# Changes to a helical minibinder against an EF-Tu/EF1A C-terminal domain protein

The surface covered by the binder consisted of β-strands and neighboring loops, with aliphatic and aromatic side chains interspersed among charged ones. It belonged to a *Herpetosiphon* protein containing a translation elongation factor EFTu/EF1A C-terminal domain.

Target sequence: MPIWIHFEFLWIPPHFGGHPNPPFETMMTLISWQKYGDSPNGEGRTIRWIEFDYDETTREGYARCQFLINTPLPQGWLEPGLLLELTFGNNRILAIGKIVEERNR

Starting binder, 66 residues: MRLSEEELEELLERERKAFARQVFERLYRGVSEEYREELYEFAAAIFKPITGRPDEEAVEELRREN

Co-folded model of the target and the binder:
């Protein structure tokens, strides 16, 4: 019954306020869906990083994550193309993401 | 009123660029002055995951506004 999310991401450099370390397996991050022109109070959820590819040179990657809490999401919130902001819950931006279809299936 | 597929895609592209711009501005406010030029160089990468390509025109607009 786990809910999966797949996204491409750009990991923000530490000197721009990002995380000092690259992503790692079992890391937990908060994600939020933010649309400009919509409500400023986007709803956030915690995800656990299960599998990912990450290129330290470009700081780009792809991740396959599970939601920590399986509370149902609103309809359409997992559509490819939706944009995500990743944080540790302190409003510091760790990465930006874009939901994509699952790779390698 | 219903939007055509072309009008919907244009609206979505505008929203995606606005998101990328907000991300840049949040980083810009927090970055020390010595890293500001590097941040502009990085800004094209901020737009790439959102739009699928680096957007040099959007970065140039950011420079003119700041």
């Amino acid at each position: 019954m786990p809910i999966w999310i797949h996204f491409e991401f750009l990991w923000i450099p530490p000197h721009f306020g990002g995380h000092p370390n690259p992503p790692f397996e079992t890391m937990m991050t908060l994600i939020s869906w933010q649309k400009y022109g919509d409500s400023p109070n986007g709803e956030g959820r915690t995800i656990r990083w299960i599998e990912f590819d990450y290129d330290e040179t470009t700081r780009e990657g792809y991740a396959r994550c599970q939601f920590l809490i399986n509370t149902p999401l609103p309809q359409g919130w997992l559509e490819p193309g939706l944009l995500l902001e990743l944080t540790f819950g302190n409003n510091r931006i760790l990465a930006i993401g874009k939901i994509v279809e699952e790779r390698n299936r | 009123m219903r939007l055509s597929e072309e009008e919907l895609e244009e609206l979505l592209e505008r929203e995606r660029k606005a998101f990328a711009r907000q991300v840049f501005e949040r980083l810009y406010r927090g970055v020390s002055e010595e890293y500001r030029e590097e941040l502009y160089e990085f800004a094209a990468a901020i737009f790439k995951p959102i739009t699928g390509r680096p957007d040099e025109e959007a970065v140039e607009e950011l420079r003119r506004e700041n």

All structures and effects on binding were computed rather than measured, and may be mistaken. Each trial was compared with the parent sequence, the best design up to that point. The starting binder had no reliable placement on the target, so its contacts could not be assigned.

## Trial 1: Ala18Phe + Val23Trp + Phe42Ile

Two small residues in the binder's first helix became aromatic, while Phe42 in the second lost its ring. The variant ranked worse. Its placement remained uncertain, leaving no contacts to explain the result.

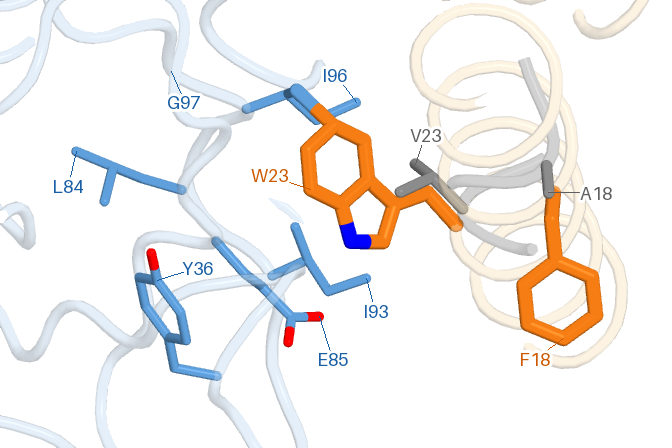
Val23Trp and Ala18Phe, with old side chains gray, new ones orange and target residues, including Tyr36, Glu85 and Ile96, blue. Only one of the repeated predictions is pictured each time, with dashes for its possible hydrogen bonds; the description keeps to bonds found in a majority of the models.

## Trial 2: Val23Tyr + Ile50Trp

Large aromatics replaced a β-branched residue in each helix. Predicted binding was reduced. No dependable pose emerged to show whether the added bulk was responsible.

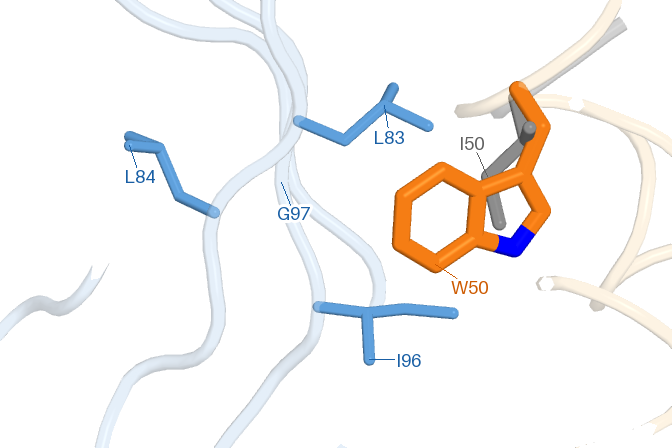
Ile50Trp with target Leu83, Leu84, Ile96 and Gly97.

## Trial 3: Glu15Arg + Val23Lys + Phe42Met

The first helix became more positive, and flexible methionine replaced Phe42 in the second. This design came out behind in the prediction, again without a settled position on the target.

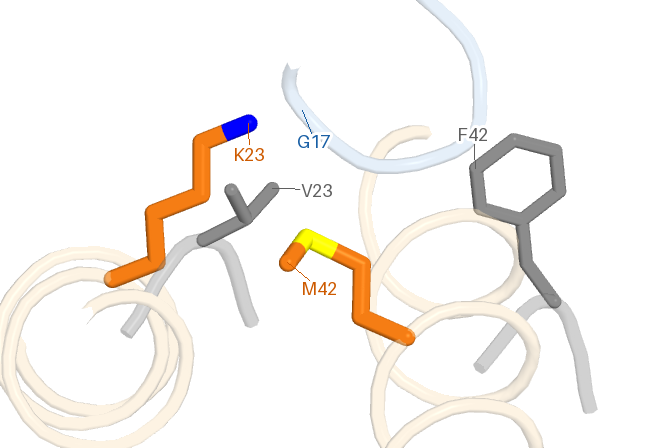
Phe42Met and Val23Lys with target Gly17, the old binder superimposed on the new pose.

## Trial 4: Gln22Arg + Ala45Pro

Arginine entered the first helix and proline the second. The result ranked worse, and its pose was unresolved. Proline may have disturbed the helix, although its effect was not isolated.

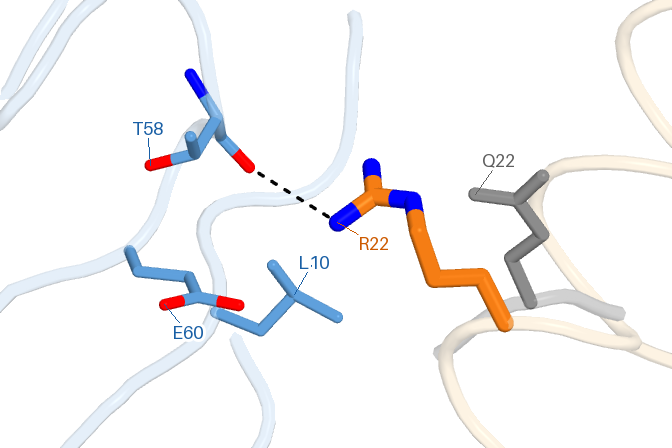
Gln22Arg with target Leu10, Thr58 and Glu60, the old binder superimposed on the new pose.

## Trial 5: Ala18Ile + Gln22Val

Branched hydrophobic residues were placed about a turn apart on the first helix. Predicted binding was essentially unchanged. The added nonpolar surface did not establish a clear pose, and neither change was kept.

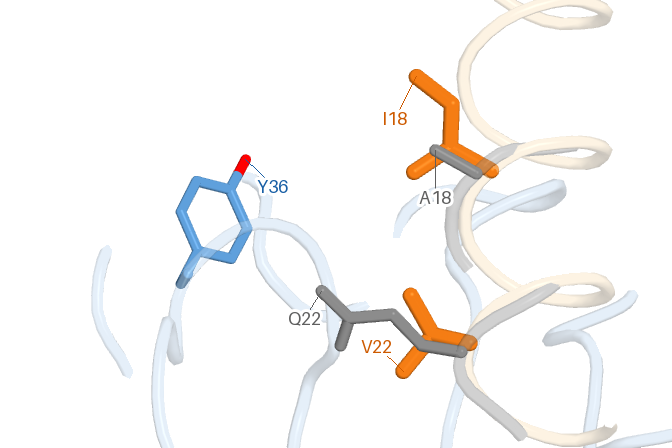
Gln22Val and Ala18Ile with target Tyr36.

## Trial 6: Arg26Asn + Glu38Arg

One change removed a positive charge from the first helix, and the other reversed a negative charge on the second. The variant fell behind the parent sequence in the prediction. Without a trustworthy pose, the cause remained open.

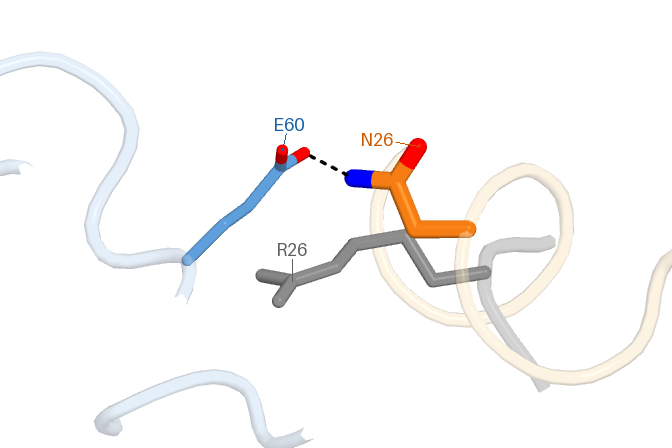
Arg26Asn with target Glu60, the old binder superimposed on the new pose.

## Trial 7: Leu39Ile + Pro49Leu

In the second helix, Leu39 became its β-branched isomer and Pro49 became leucine. Predicted binding was greatly improved, and the variant became the parent sequence.

The binder now adopted a well-defined pose. Its Ile39 rested against target Phe16, while Leu49 lay against the target's strand residues Glu8, Phe9, Ile96, Gly97 and Lys98 and formed a backbone hydrogen bond to Lys98. Proline restricts the backbone and lacks an amide hydrogen, so leucine may have both regularized the helix and supplied a nonpolar anchor. The two changes were not tested separately, however.

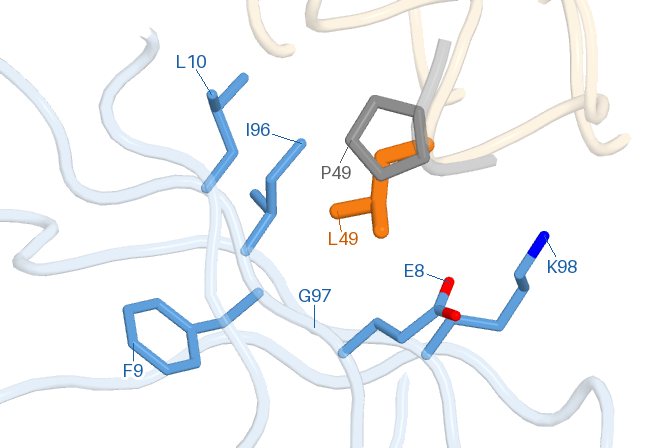
Pro49Leu with target Glu8, Phe9, Leu10, Ile96, Gly97 and Lys98.

## Trial 8: Phe19Gln + Ile46Leu

Phe19, in the first helix, had contacted target Gln34 and Leu83; Ile46, in the second, had contacted target Leu10 and Ile96. With their replacement, the modelled interface deteriorated.

Leu46 kept both partners, but Gln19 kept only Leu83. Binder Gln22 gained a hydrogen bond to target Gln34, while Leu49 lost contact with target Gly97 and Ile50 with target Ile96. The new polar interaction apparently did not offset the looser packing.

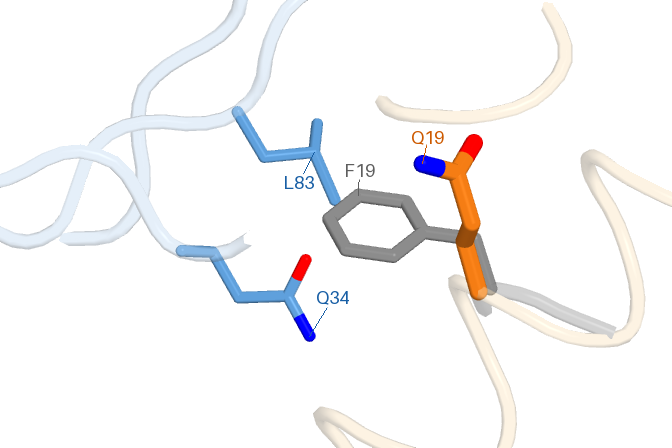
Phe19Gln with target Gln34 and Leu83, the old binder superimposed on the new pose.

## Trial 9: Ala18Glu + Gln22Arg + Lys48Leu

Ala18 had made no persistent contact, Gln22 had grazed target Gln34, and Lys48 in the second helix had formed a salt bridge with target Glu60. The variant ranked about the same and was not retained.

Arg22 still grazed Gln34, and Leu48 only brushed Glu60. Binder Phe19 gained contact with target Glu85, while Leu49 lost its packing against target Lys98. The salt bridge may have contributed little, or other effects may have balanced its loss.

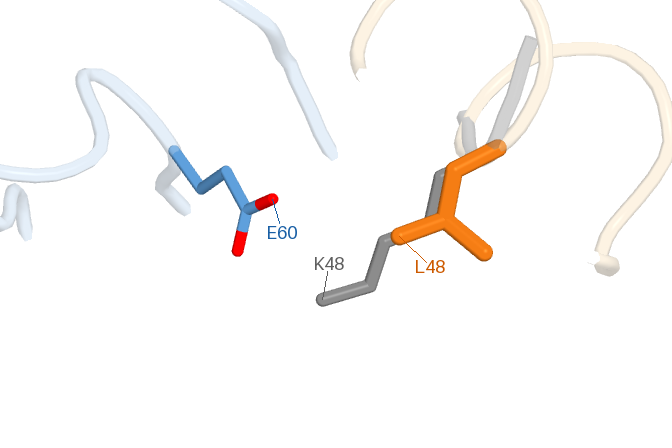
Lys48Leu with target Glu60.

## Trial 10: Phe19Met + Arg26Lys

Both changes lay in the first helix. Phe19 had touched target Gln34 and Leu83, and Arg26 had made a salt bridge to target Glu85 and a hydrogen bond to the backbone of target Asn91. Predicted binding was reduced.

Met19 retained only Leu83. Lys26 preserved the salt bridge and touched target Ile93 but lost the hydrogen bond, and binder Ile50 lost target Ile96. Conserving hydrophobicity and charge was seemingly insufficient: methionine lacks a flat ring, and lysine cannot span several acceptors as readily as arginine.

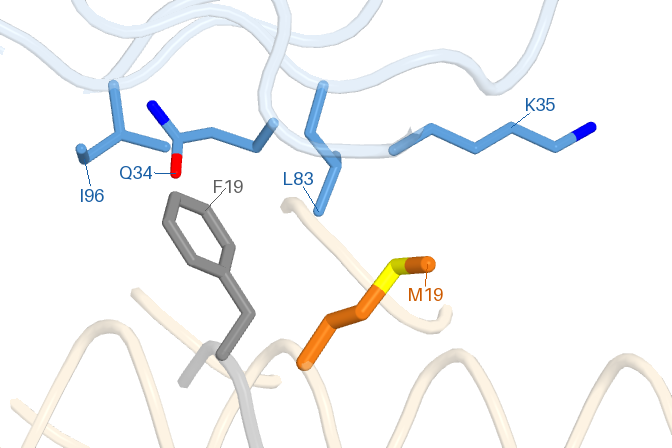
Phe19Met with target Gln34, Lys35, Leu83 and Ile96.

## Trial 11: Glu38Gly + Phe42Arg

In the second helix, Glu38 had hydrogen-bonded to target His15 and leaned against His15 and Phe16. Phe42 had nestled among target Leu10, Ile12, Pro13 and Phe16. The variant ranked far worse.

It could no longer be placed reliably. Arginine probably suited the nonpolar patch poorly, while glycine removed a contacting side chain and may have destabilized the helix.

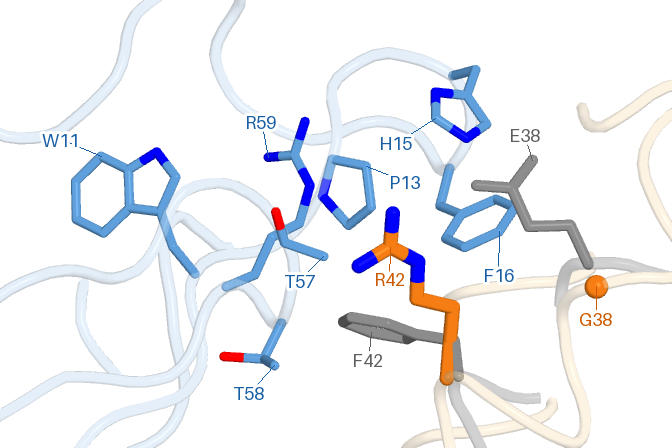
Phe42Arg and Glu38Gly with target residues including Pro13, His15 and Phe16, the variant superimposed on the earlier pose.

## Trial 12: Phe19His + Glu38Phe

A more polar ring replaced Phe19 beside target Gln34 and Leu83, and a nonpolar ring replaced Glu38 beside target His15 and Phe16. The pair came out behind in the prediction.

His19 kept both partners, whereas Phe38 touched only Phe16. Losing the hydrogen bond and packing with target His15 could account for the decline, as could histidine's poorer match to target Leu83.

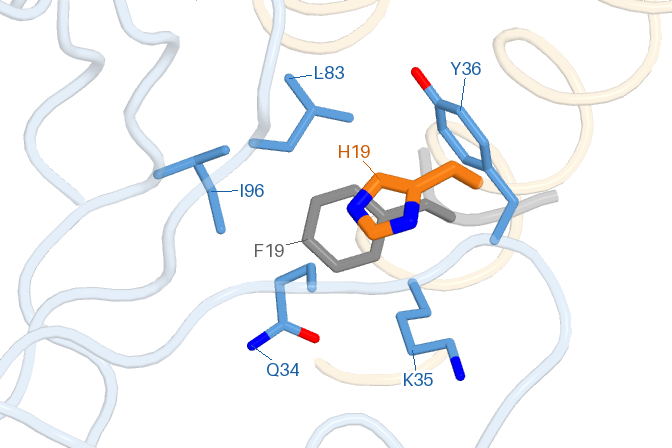
Phe19His with target residues including Gln34, Tyr36 and Leu83.

## Trial 13: Gln22Arg + Val31Leu + Ala45Ser

Gln22 had lightly touched target Gln34, Val31 in the connecting loop had met target Phe16, and Ala45 in the second helix had met target Leu10. The variant ranked better and became the parent sequence.

Leu31 and Ser45 kept those partners, while Arg22 made no lasting contact. The longer leucine may have fitted Phe16 more closely, but the contacts did not reveal which change helped.

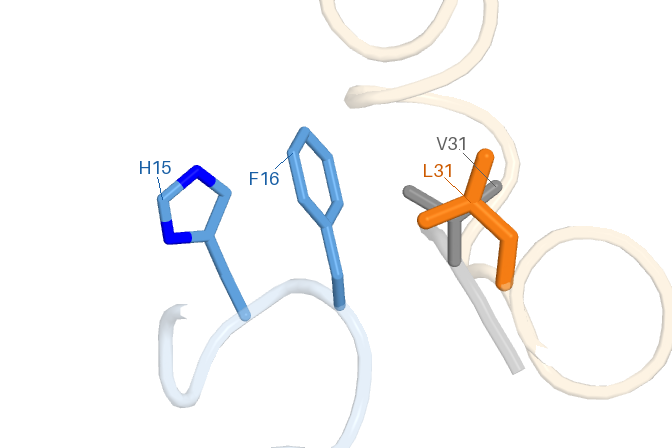
Val31Leu with target His15 and Phe16.

## Trial 14: Leu31Asn + Glu38Leu + Ser45Trp

Loop residue Leu31 had contacted target Phe16; in the second helix, Glu38 had engaged target His15 and Phe16, and Ser45 target Leu10. Predicted binding was sharply reduced.

The defined pose disappeared. Plausible causes included a polar amide beside Phe16, leucine's inability to make the side-chain hydrogen bond to His15, and crowding of Leu10 by tryptophan.

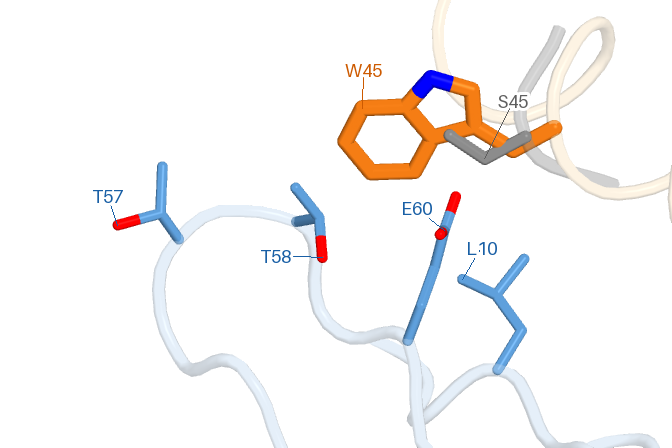
Ser45Trp with target Leu10, Thr57, Thr58 and Glu60.

## Trial 15: Leu12Pro + Val23Ala + Ile39Val

In the first helix, Leu12 had rested on target Tyr36 and Val23 on target Ile96; in the second, Ile39 had touched target Phe16. This combination came out far behind in the prediction.

Pro12 and Val39 retained their partners, but Ala23 lost steady contact, and binder Arg26 gained packing against target Ile93. Two shortened side chains and a helix-disrupting proline offered likely explanations, although their contributions could not be separated.

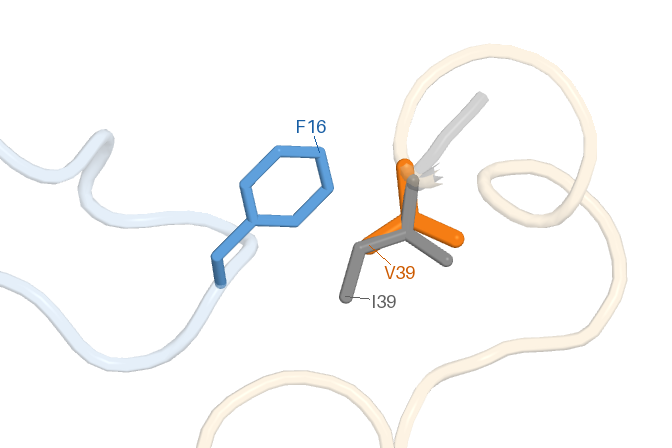
Ile39Val with target Phe16.

## Trial 16: Val23Ser + Arg26Gln + Leu49Asp

Val23 had contacted target Ile96, and Arg26 had engaged target Glu85 and Asn91. Leu49, in the second helix, had covered target Glu8, Phe9 and Ile96 through Lys98. The modelled interface deteriorated severely.

No reliable pose remained. Aspartate was probably unfavorable beside target Glu8 and Ile96, serine offered less nonpolar surface, and neutral glutamine could not preserve the salt bridge.

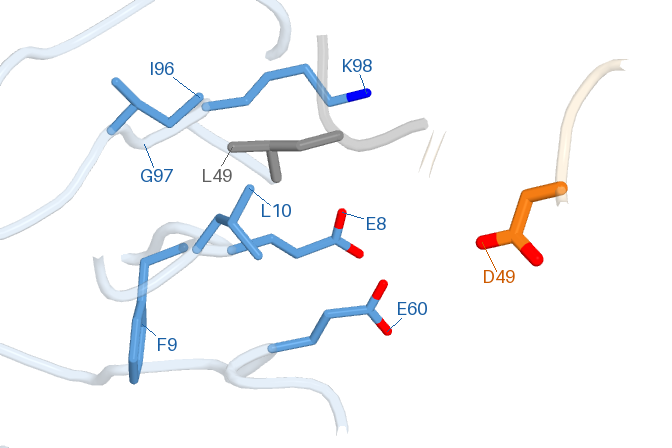
Leu49Asp with target residues including Glu8, Ile96 and Lys98, the variant superimposed on the earlier pose.

## The final design and what the target favored

The best design came from trial 13 and carried Gln22Arg + Val31Leu + Leu39Ile + Ala45Ser + Pro49Leu. It ranked far better than the start and had a confidently predicted interface.

Final sequence: MRLSEEELEELLERERKAFARRVFERLYRGLSEEYREEIYEFAASIFKLITGRPDEEAVEELRREN

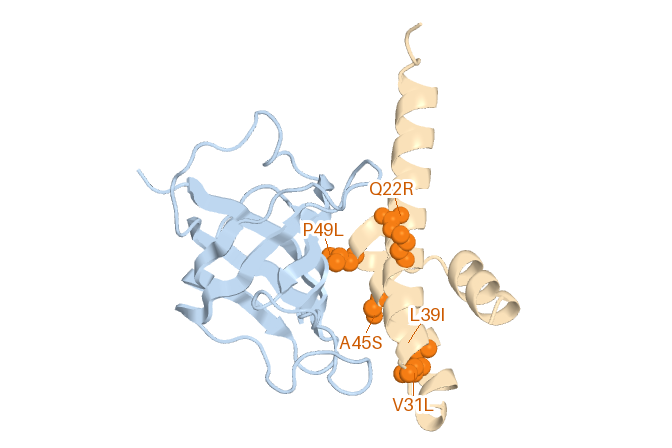
The final complex, with the target pale blue, the binder pale orange and side chains differing from the start shown as orange spheres.

The predictions favored a broad nonpolar binder face. Aliphatic Val23, Ile46, Leu49 and Ile50 covered the target's strands around Ile96. Aromatic Phe42 spanned target Leu10 and the adjoining loop, where binder Leu27 met target Ile12, and binder Leu31 and Ile39 met target Phe16. Phe19 supplied a nonpolar ring against target Leu83, while Leu12 and Glu15 contacted target Tyr36.

The favored polar residues were Arg26, engaging target Glu85 and Asn91, and Glu38, engaging target His15. Binder Lys48 appeared more replaceable, and position 45 accommodated small alanine or serine side chains.

Because every trial combined changes, these preferences remained inferences. Overall, the predictions favored avoiding charge at binder positions 42 and 49, bulk at 45, smaller or more polar residues at the hydrophobic contacts, and proline or glycine within the helices.